The binder covered a broad, largely helical surface on the globin domain of Bordetella bronchiseptica flavohemoprotein, where aromatic and aliphatic side chains lay among polar and charged ones. The binder itself was a three-helix minibinder of 78 residues. All structures and outcomes here were predicted by a computational model, and none was tested experimentally.

Target sequence: MLSPEVRALVKATAPVLKEHGEALTRHFYTRMLGGNPELRQLFNQGHQQSGQQQQALAAAVAAYAEHIDDPSVLLPVVERIAHKHVSLGVRAEHYAIVGKHLLASIREVLGEAATDELIDAWAAAYGQLADLLIGRER

Starting binder sequence: SRVTLRDMFDLAEEYLDKIEEAGSPEEAEEYAEEFFDKAIEILEKAKEQGLPMEKFKLVIFFTRFNIVLTIILKVYNN

Modelled complex:
Amino acid sequence: MLSPEVRALVKATAPVLKEHGEALTRHFYTRMLGGNPELRQLFNQGHQQSGQQQQALAAAVAAYAEHIDDPSVLLPVVERIAHKHVSLGVRAEHYAIVGKHLLASIREVLGEAATDELIDAWAAAYGQLADLLIGRER
Amino acid sequence: SRVTLRDMFDLAEEYLDKIEEAGSPEEAEEYAEEFFDKAIEILEKAKEQGLPMEKFKLVIFFTRFNIVLTIILKVYNN
Repeated sequence: MLSPEVRALVKATAPVLKEHGEALTRHFYTRMLGGNPELRQLFNQGHQQSGQQQQALAAAVAAYAEHIDDPSVLLPVVERIAHKHVSLGVRAEHYAIVGKHLLASIREVLGEAATDELIDAWAAAYGQLADLLIGRER
Repeated sequence: SRVTLRDMFDLAEEYLDKIEEAGSPEEAEEYAEEFFDKAIEILEKAKEQGLPMEKFKLVIFFTRFNIVLTIILKVYNN
């Protein structure tokens, strides 16, 4: 369970991430696809056509942070989605890779405000979400 | 016919748009189910054709993560 200090830090910084949503999304996609030029080109072409998705990551991250005190609201959604997709071979190591790149992108967006304590708080918050997703995909 | 990595990307883009525009989390989840059914079909064809499975799986995983986040947003905004 996340500590009150972690929850407070995440809630306090979520608006900044939402405000810079295009930058957060761009940093994350670039990092995730950095070793795959073909994939990066395809994502850039599609992402250019679907401008709405440029803000979606940040909006979802902010919404998760706003409701960090009661993550159980997500259980029905996670259960329905996870049950249908177990055959796709998604594994815990994939969520670790996502976490690494998401946190690096958060650090870049926050700039000088990105203390180690703040990044550790976001790592804990992401870990809670990842555990929820991993536990429902067994 | 032969499937390509672009087929997977095009499918993902189509369904991410539908999910973003969905009027409810339930409608978005229905589109997500359709995406995954079709993505599995592409993945199975890619396997039969000897194509590089890891890139297809990466696209599916990344798309799934975005779908989950988008639906989470709809749940919280509902």

Each variant was made from the best design so far and compared with it. Edited residues always belong to the binder, and their contact partners to the target.

The first variant, F61A+Y76A, removed two aromatic rings from helix 3. F61 had rested against V90, H94, Y95 and V98, and Y76 against A63, Y64, H67, V73 and L74. Predicted affinity rose, and both edits were kept. A61 still met H94 and Y95, while A76 only grazed A63 and H67. At least one ring may have been crowding its site, since touching many residues does not guarantee a good fit.

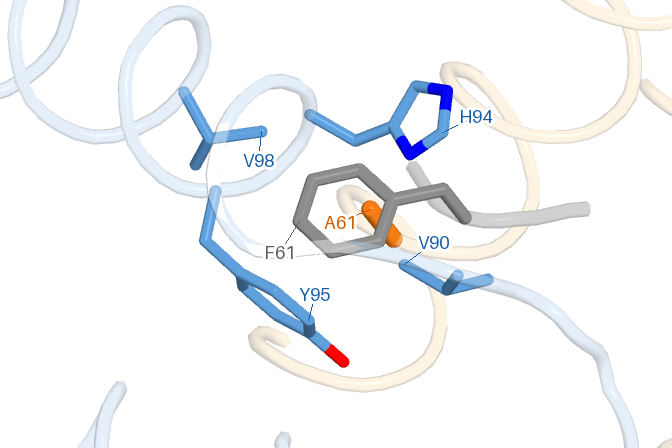
F61A is shown with the old side chain in gray, the new one in orange, and target V90, H94, Y95 and V98 in blue. These views use one predicted model apiece and draw its polar contacts as dashes; the text counts only contacts that most of the models share.

In E54V+A61W, the edits replaced a glutamate hydrogen-bonded to H94 and the alanine beside H94 and Y95. This variant ranked far lower and was dropped. The model could not place it reliably, so no contacts explain the result, though tryptophan may have been too bulky.

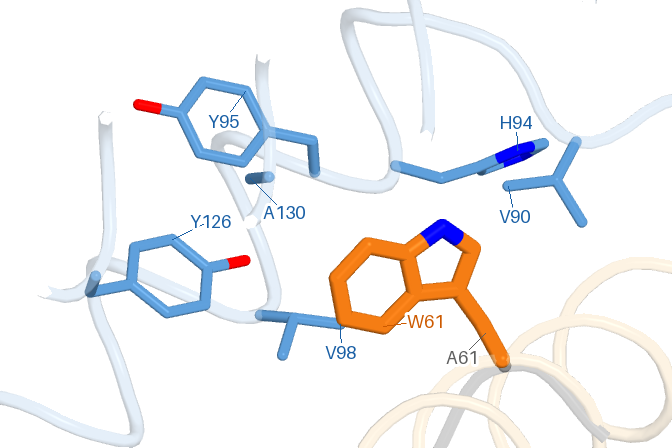
A61W is shown among target V90, H94, Y95, V98 and Y126.

A12D+I60L+I71V changed an alanine with no consistent partner, I60 against L88 and V90, and I71 against V77. Predicted affinity held level, and the edits were not kept. D12 hydrogen-bonded to Q53, L60 retained both neighbors, and V71 met I81. The two conservative swaps probably preserved similar nonpolar packing.

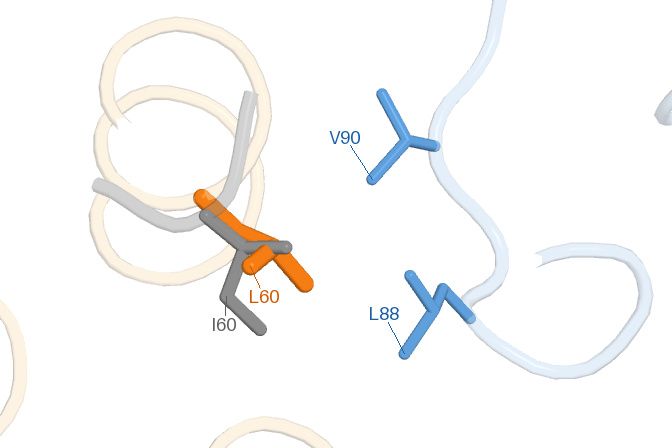
I60L is shown beside target L88 and V90.

Next came F56K+F62L. F56 had no lasting contact, whereas F62 lay against F28, Y29 and M32. The pair was predicted to be harmless but was not adopted. K56 remained unengaged and L62 still reached F28 and Y29, suggesting that a smaller hydrophobic side chain could serve there.

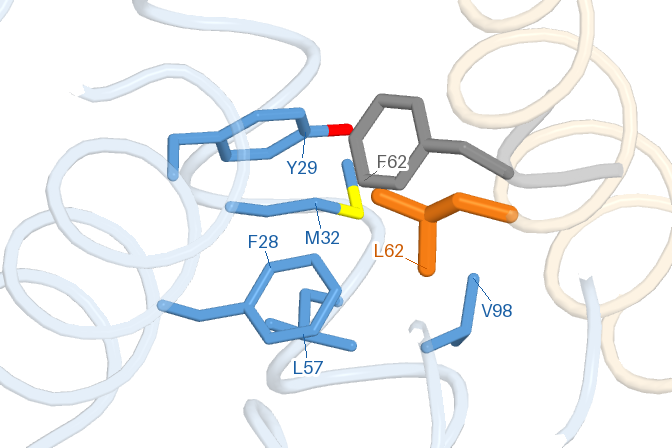
F62L is shown with target F28, Y29 and M32.

D17E+I60L+T70A altered an aspartate hydrogen-bonded to S50, the isoleucine on L88 and V90, and a threonine that brushed target A60. The variant was predicted to bind far better and became the best design so far. Neither E17 nor A70 held a steady contact, and L60 kept the same partners. Elsewhere, binder E54 gained a salt bridge to R91 and binder F65 met F28. Helix 3 may have seated better, but no single edit can take the credit.

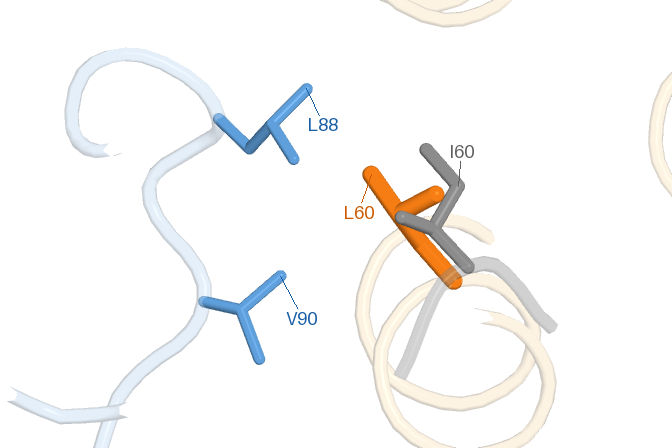
I60L is shown next to target L88 and V90.

On helix 2, E33H replaced a glutamate that formed a salt bridge with K84. It ranked slightly higher and was carried forward. H33 lay against I81 and K84 and hydrogen-bonded to H85. A ring offering both packing surface and a polar group may have just outweighed the lost charge pair.

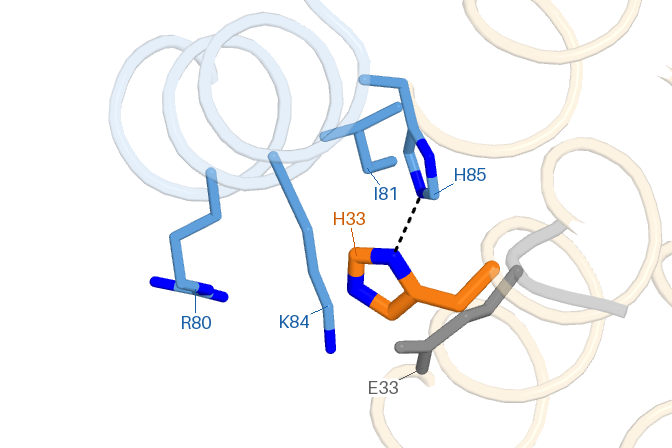
E33H is shown with target R80, I81, K84 and H85.

E54Y+K57I+F62L involved three helix 3 residues: E54 bonded to R91 and H94, K57 touched G89 and H94, and F62 touched F28, Y29 and M32. Predicted affinity fell sharply, and the variant was discarded. Y54 leaned on H94, I57 met V90 and H94, and L62 kept its neighbors. Because F62L had been tolerated earlier, suspicion falls on the other two edits, perhaps through the loss of E54's polar bonds.

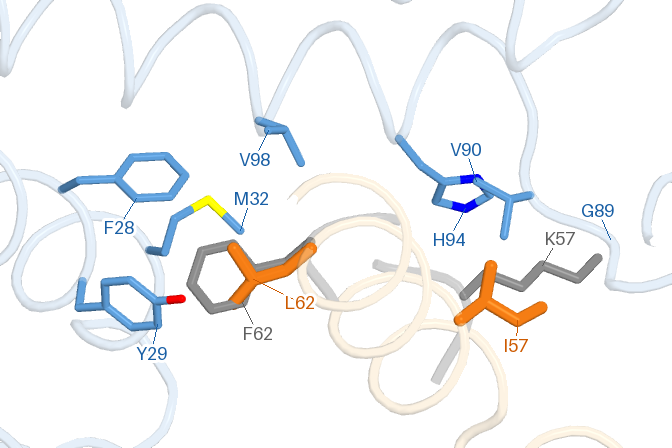
F62L and K57I are shown with target F28, Y29, M32, G89, V90 and H94.

In E17N+L43Y+K57D, E17 had no regular partner, L43 touched L88, and K57 lay on G89 and H94 near the like-charged R91. The ranking hardly moved, so the best design so far stood. N17 hydrogen-bonded to Q53, Y43 lost L88, and D57 formed a salt bridge with R91 while binder E54 lost its bonds to R91 and H94. One acid may simply have stood in for the other.

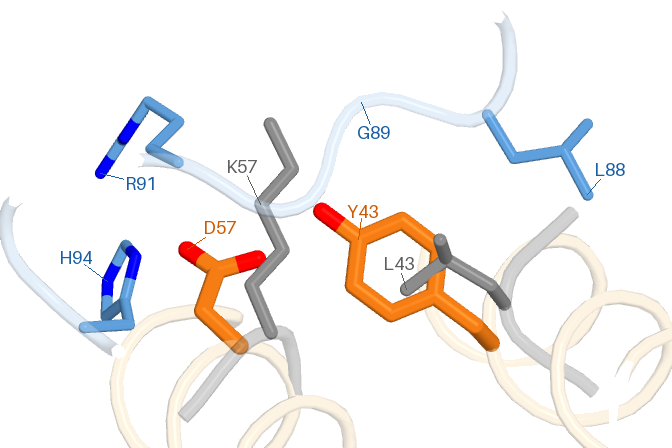
K57D and L43Y are shown with target L88, G89, R91 and H94.

F36S+F62N put small polar residues in place of F36, which touched I81 and H85, and F62, which touched F28, Y29 and M32. The pair was predicted to be very harmful and was rejected. The binder changed position, with S36 hydrogen-bonding to H85 and N62 to Y29. These bonds probably could not repay the loss of hydrophobic surface at one or both sites.

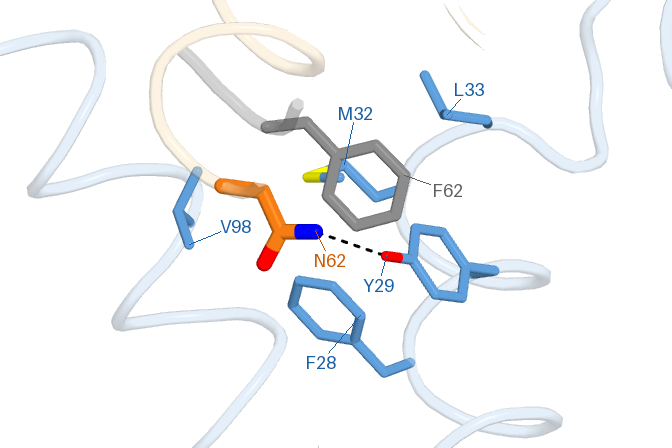
F62N is shown among target F28, Y29, M32, L33 and V98.

H33Q exchanged the histidine that contacted I81, K84 and H85. Predicted affinity was essentially unchanged, and histidine stayed. Q33 rested on H85 without the hydrogen bond, which suggests that this bond mattered little.

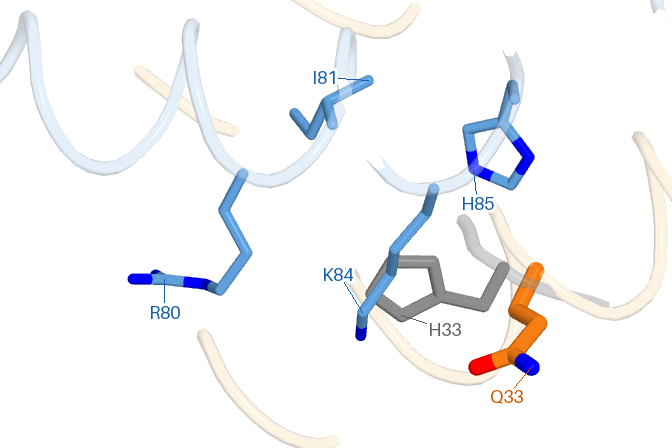
H33Q is shown with target R80, I81, K84 and H85.

Before L5F+R64I+L73D, L5 skimmed E38, L39 and L42, and L73 covered A56, A59 and A60. R64 hydrogen-bonded to Y95 and the backbones of A82 and L133. The variant was predicted to bind far worse and was set aside. In an altered pose, F5 touched L39, I64 touched H85, and D73 sat on A63 near the negative E66. Both the lost arginine bonds and an acid on a nonpolar patch are plausible causes.

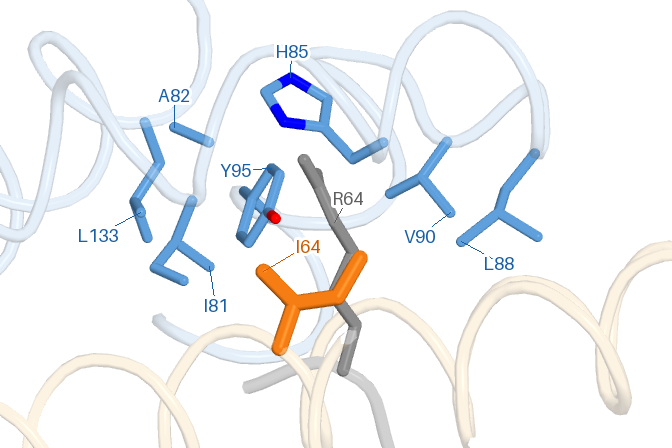
R64I is shown with target A82, H85, Y95 and L133.

F62L+R64P+V75F replaced that same arginine, along with F62 on F28, Y29 and M32, and V75 on V73 and L74. It ranked much lower and went no further. L62 kept F28 and Y29, P64 met H85, and F75 moved to V77. Proline cannot reproduce arginine's hydrogen bonds and tends to disrupt helices, making it the likeliest cause, though it was not tested alone.

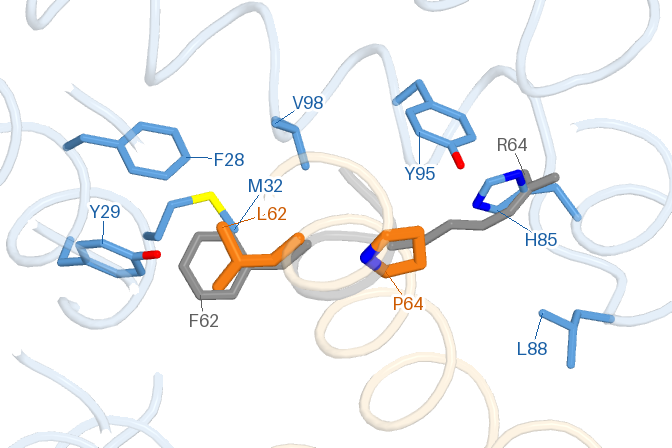
F62L and R64P are shown with target F28, Y29, M32, H85 and Y95.

L5V+E17S+L69W changed the lightly engaged L5, the partnerless E17, and L69, which sat against L57 and A60. Predicted affinity was lower, and none of the edits was retained. V5 touched E38 and L39, S17 hydrogen-bonded to Q53, and W69 added V61, Y64 and L129 to the leucine's partners. The large ring may have crowded this site despite its extra contacts.

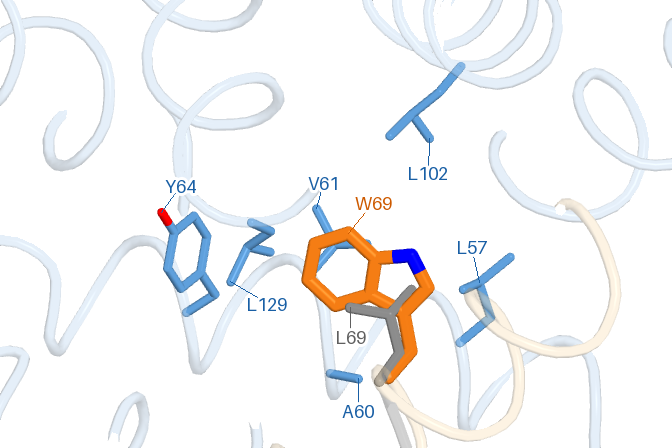
L69W is shown among target L57, A60, V61, Y64 and L129.

F36S alone removed the ring lying against I81 and H85. The edit was predicted to be harmless, though it was not kept. S36 still touched H85. The ring thus seemed dispensable, pointing to F62N, alone or in combination, as the source of the earlier loss with F36S+F62N.

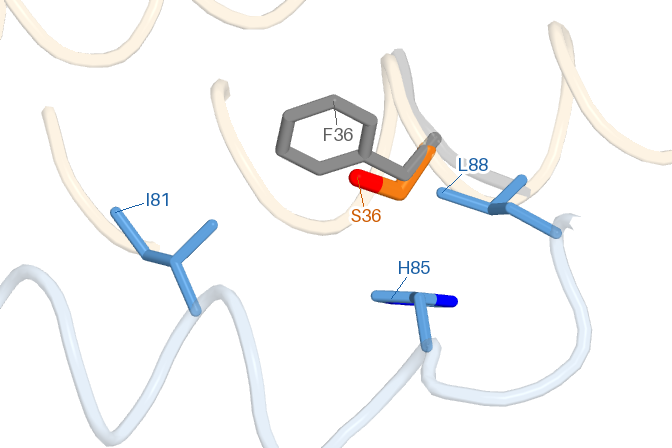
F36S is shown beside target I81, H85 and L88.

With L69Y, tyrosine replaced the leucine on L57 and A60. Predicted affinity fell steeply, so leucine remained. The binder settled differently, and Y69 met A60, A63, Y64, L74 and L129 but not L57. This single edit suggests that the site suited a compact nonpolar side chain better than a long aromatic one.

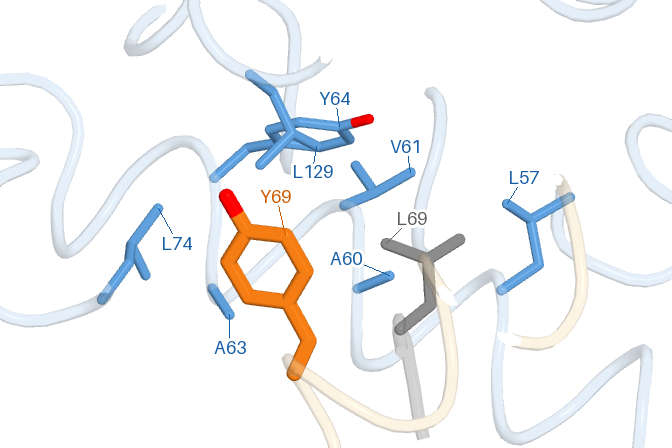
L69Y is shown with target L57, A60, A63, Y64, L74 and L129.

L69K+I71Y changed the same leucine together with I71, a neighbor of V77 and I81. This variant was predicted to bind much worse and was dropped. The binder was displaced, with K69 against A59 and A60 and Y71 against L74 and V77. Placing a charge in nonpolar surroundings was probably costly, although the tyrosine may have contributed.

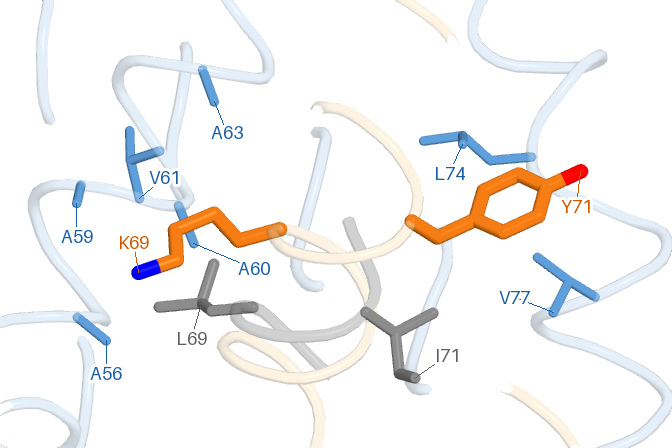
L69K and I71Y are shown with target A59, A60, L74 and V77.

N66R lengthened a side chain that hydrogen-bonded to Y29. It ranked lower and was not kept. R66 preserved the bond and also pressed against Y29 and L57, so its own contacts do not explain the decline. Its bulk or charge may have fitted poorly among these hydrophobic residues.

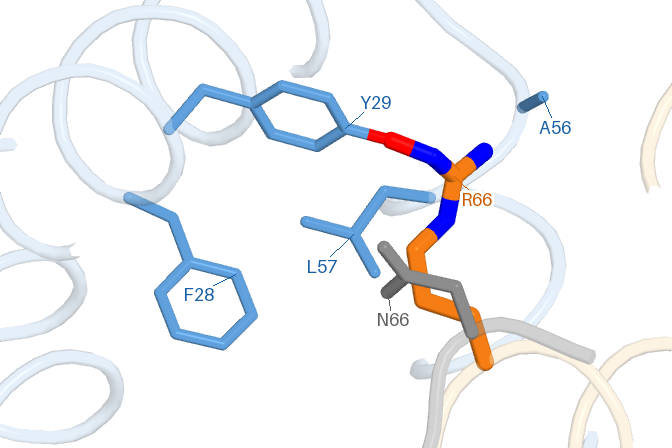
N66R is shown with target F28, Y29, A56 and L57.

In E20H+A32V+N66I, E20 had only brushed Q52, A32 had grazed I81, and N66 had bonded to Y29. Predicted affinity stayed about the same, and the edits were left out. H20 hydrogen-bonded to Q52, V32 met I81, and I66 touched F28. The bond to Y29 was apparently expendable, unless the new contacts offset its loss.

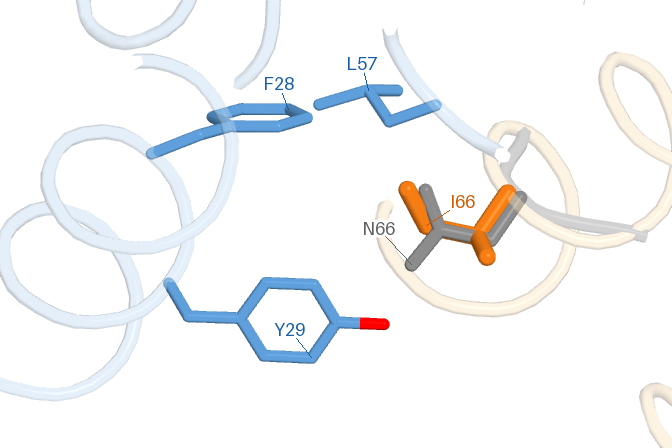
N66I is shown beside target F28, Y29 and L57.

The best design overall carried D17E+E33H+I60L+F61A+T70A+Y76A. It was predicted to bind far better than the start, with a confidently modelled interface.

Final binder sequence: SRVTLRDMFDLAEEYLEKIEEAGSPEEAEEYAHEFFDKAIEILEKAKEQGLPMEKFKLVLAFTRFNIVLAIILKVANN

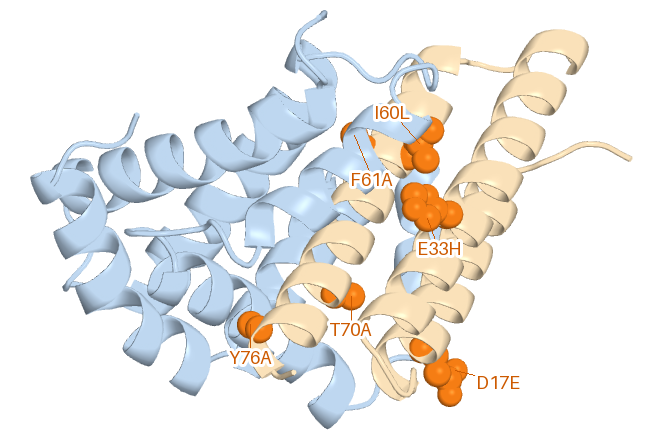
The whole final complex is shown with the target in pale blue, the binder in pale orange, and side chains that differ from the start as orange spheres.

The predictions favor a binder whose helix 3 carries the interface with well-sized hydrophobic side chains. That means leucine at 69 against target L57 and A60, phenylalanine or leucine at 62 against target F28 and Y29, and probably small residues at 61 and 76. Binder L60, F65, V68, I72 and L73 completed much of this nonpolar face, though none was tested alone.

Among polar contacts, the predictions favor keeping binder R64 bonded to target Y95 and the nearby backbone, and an acid within reach of target R91, both inferred from combined edits. Histidine or glutamine suited binder position 33, while position 36 tolerated serine. The changes to avoid are tyrosine at 69 and arginine at 66 and, less certainly, tryptophan at 61 or 69, charge at 69 or 73, asparagine at 62, and isoleucine or proline at 64.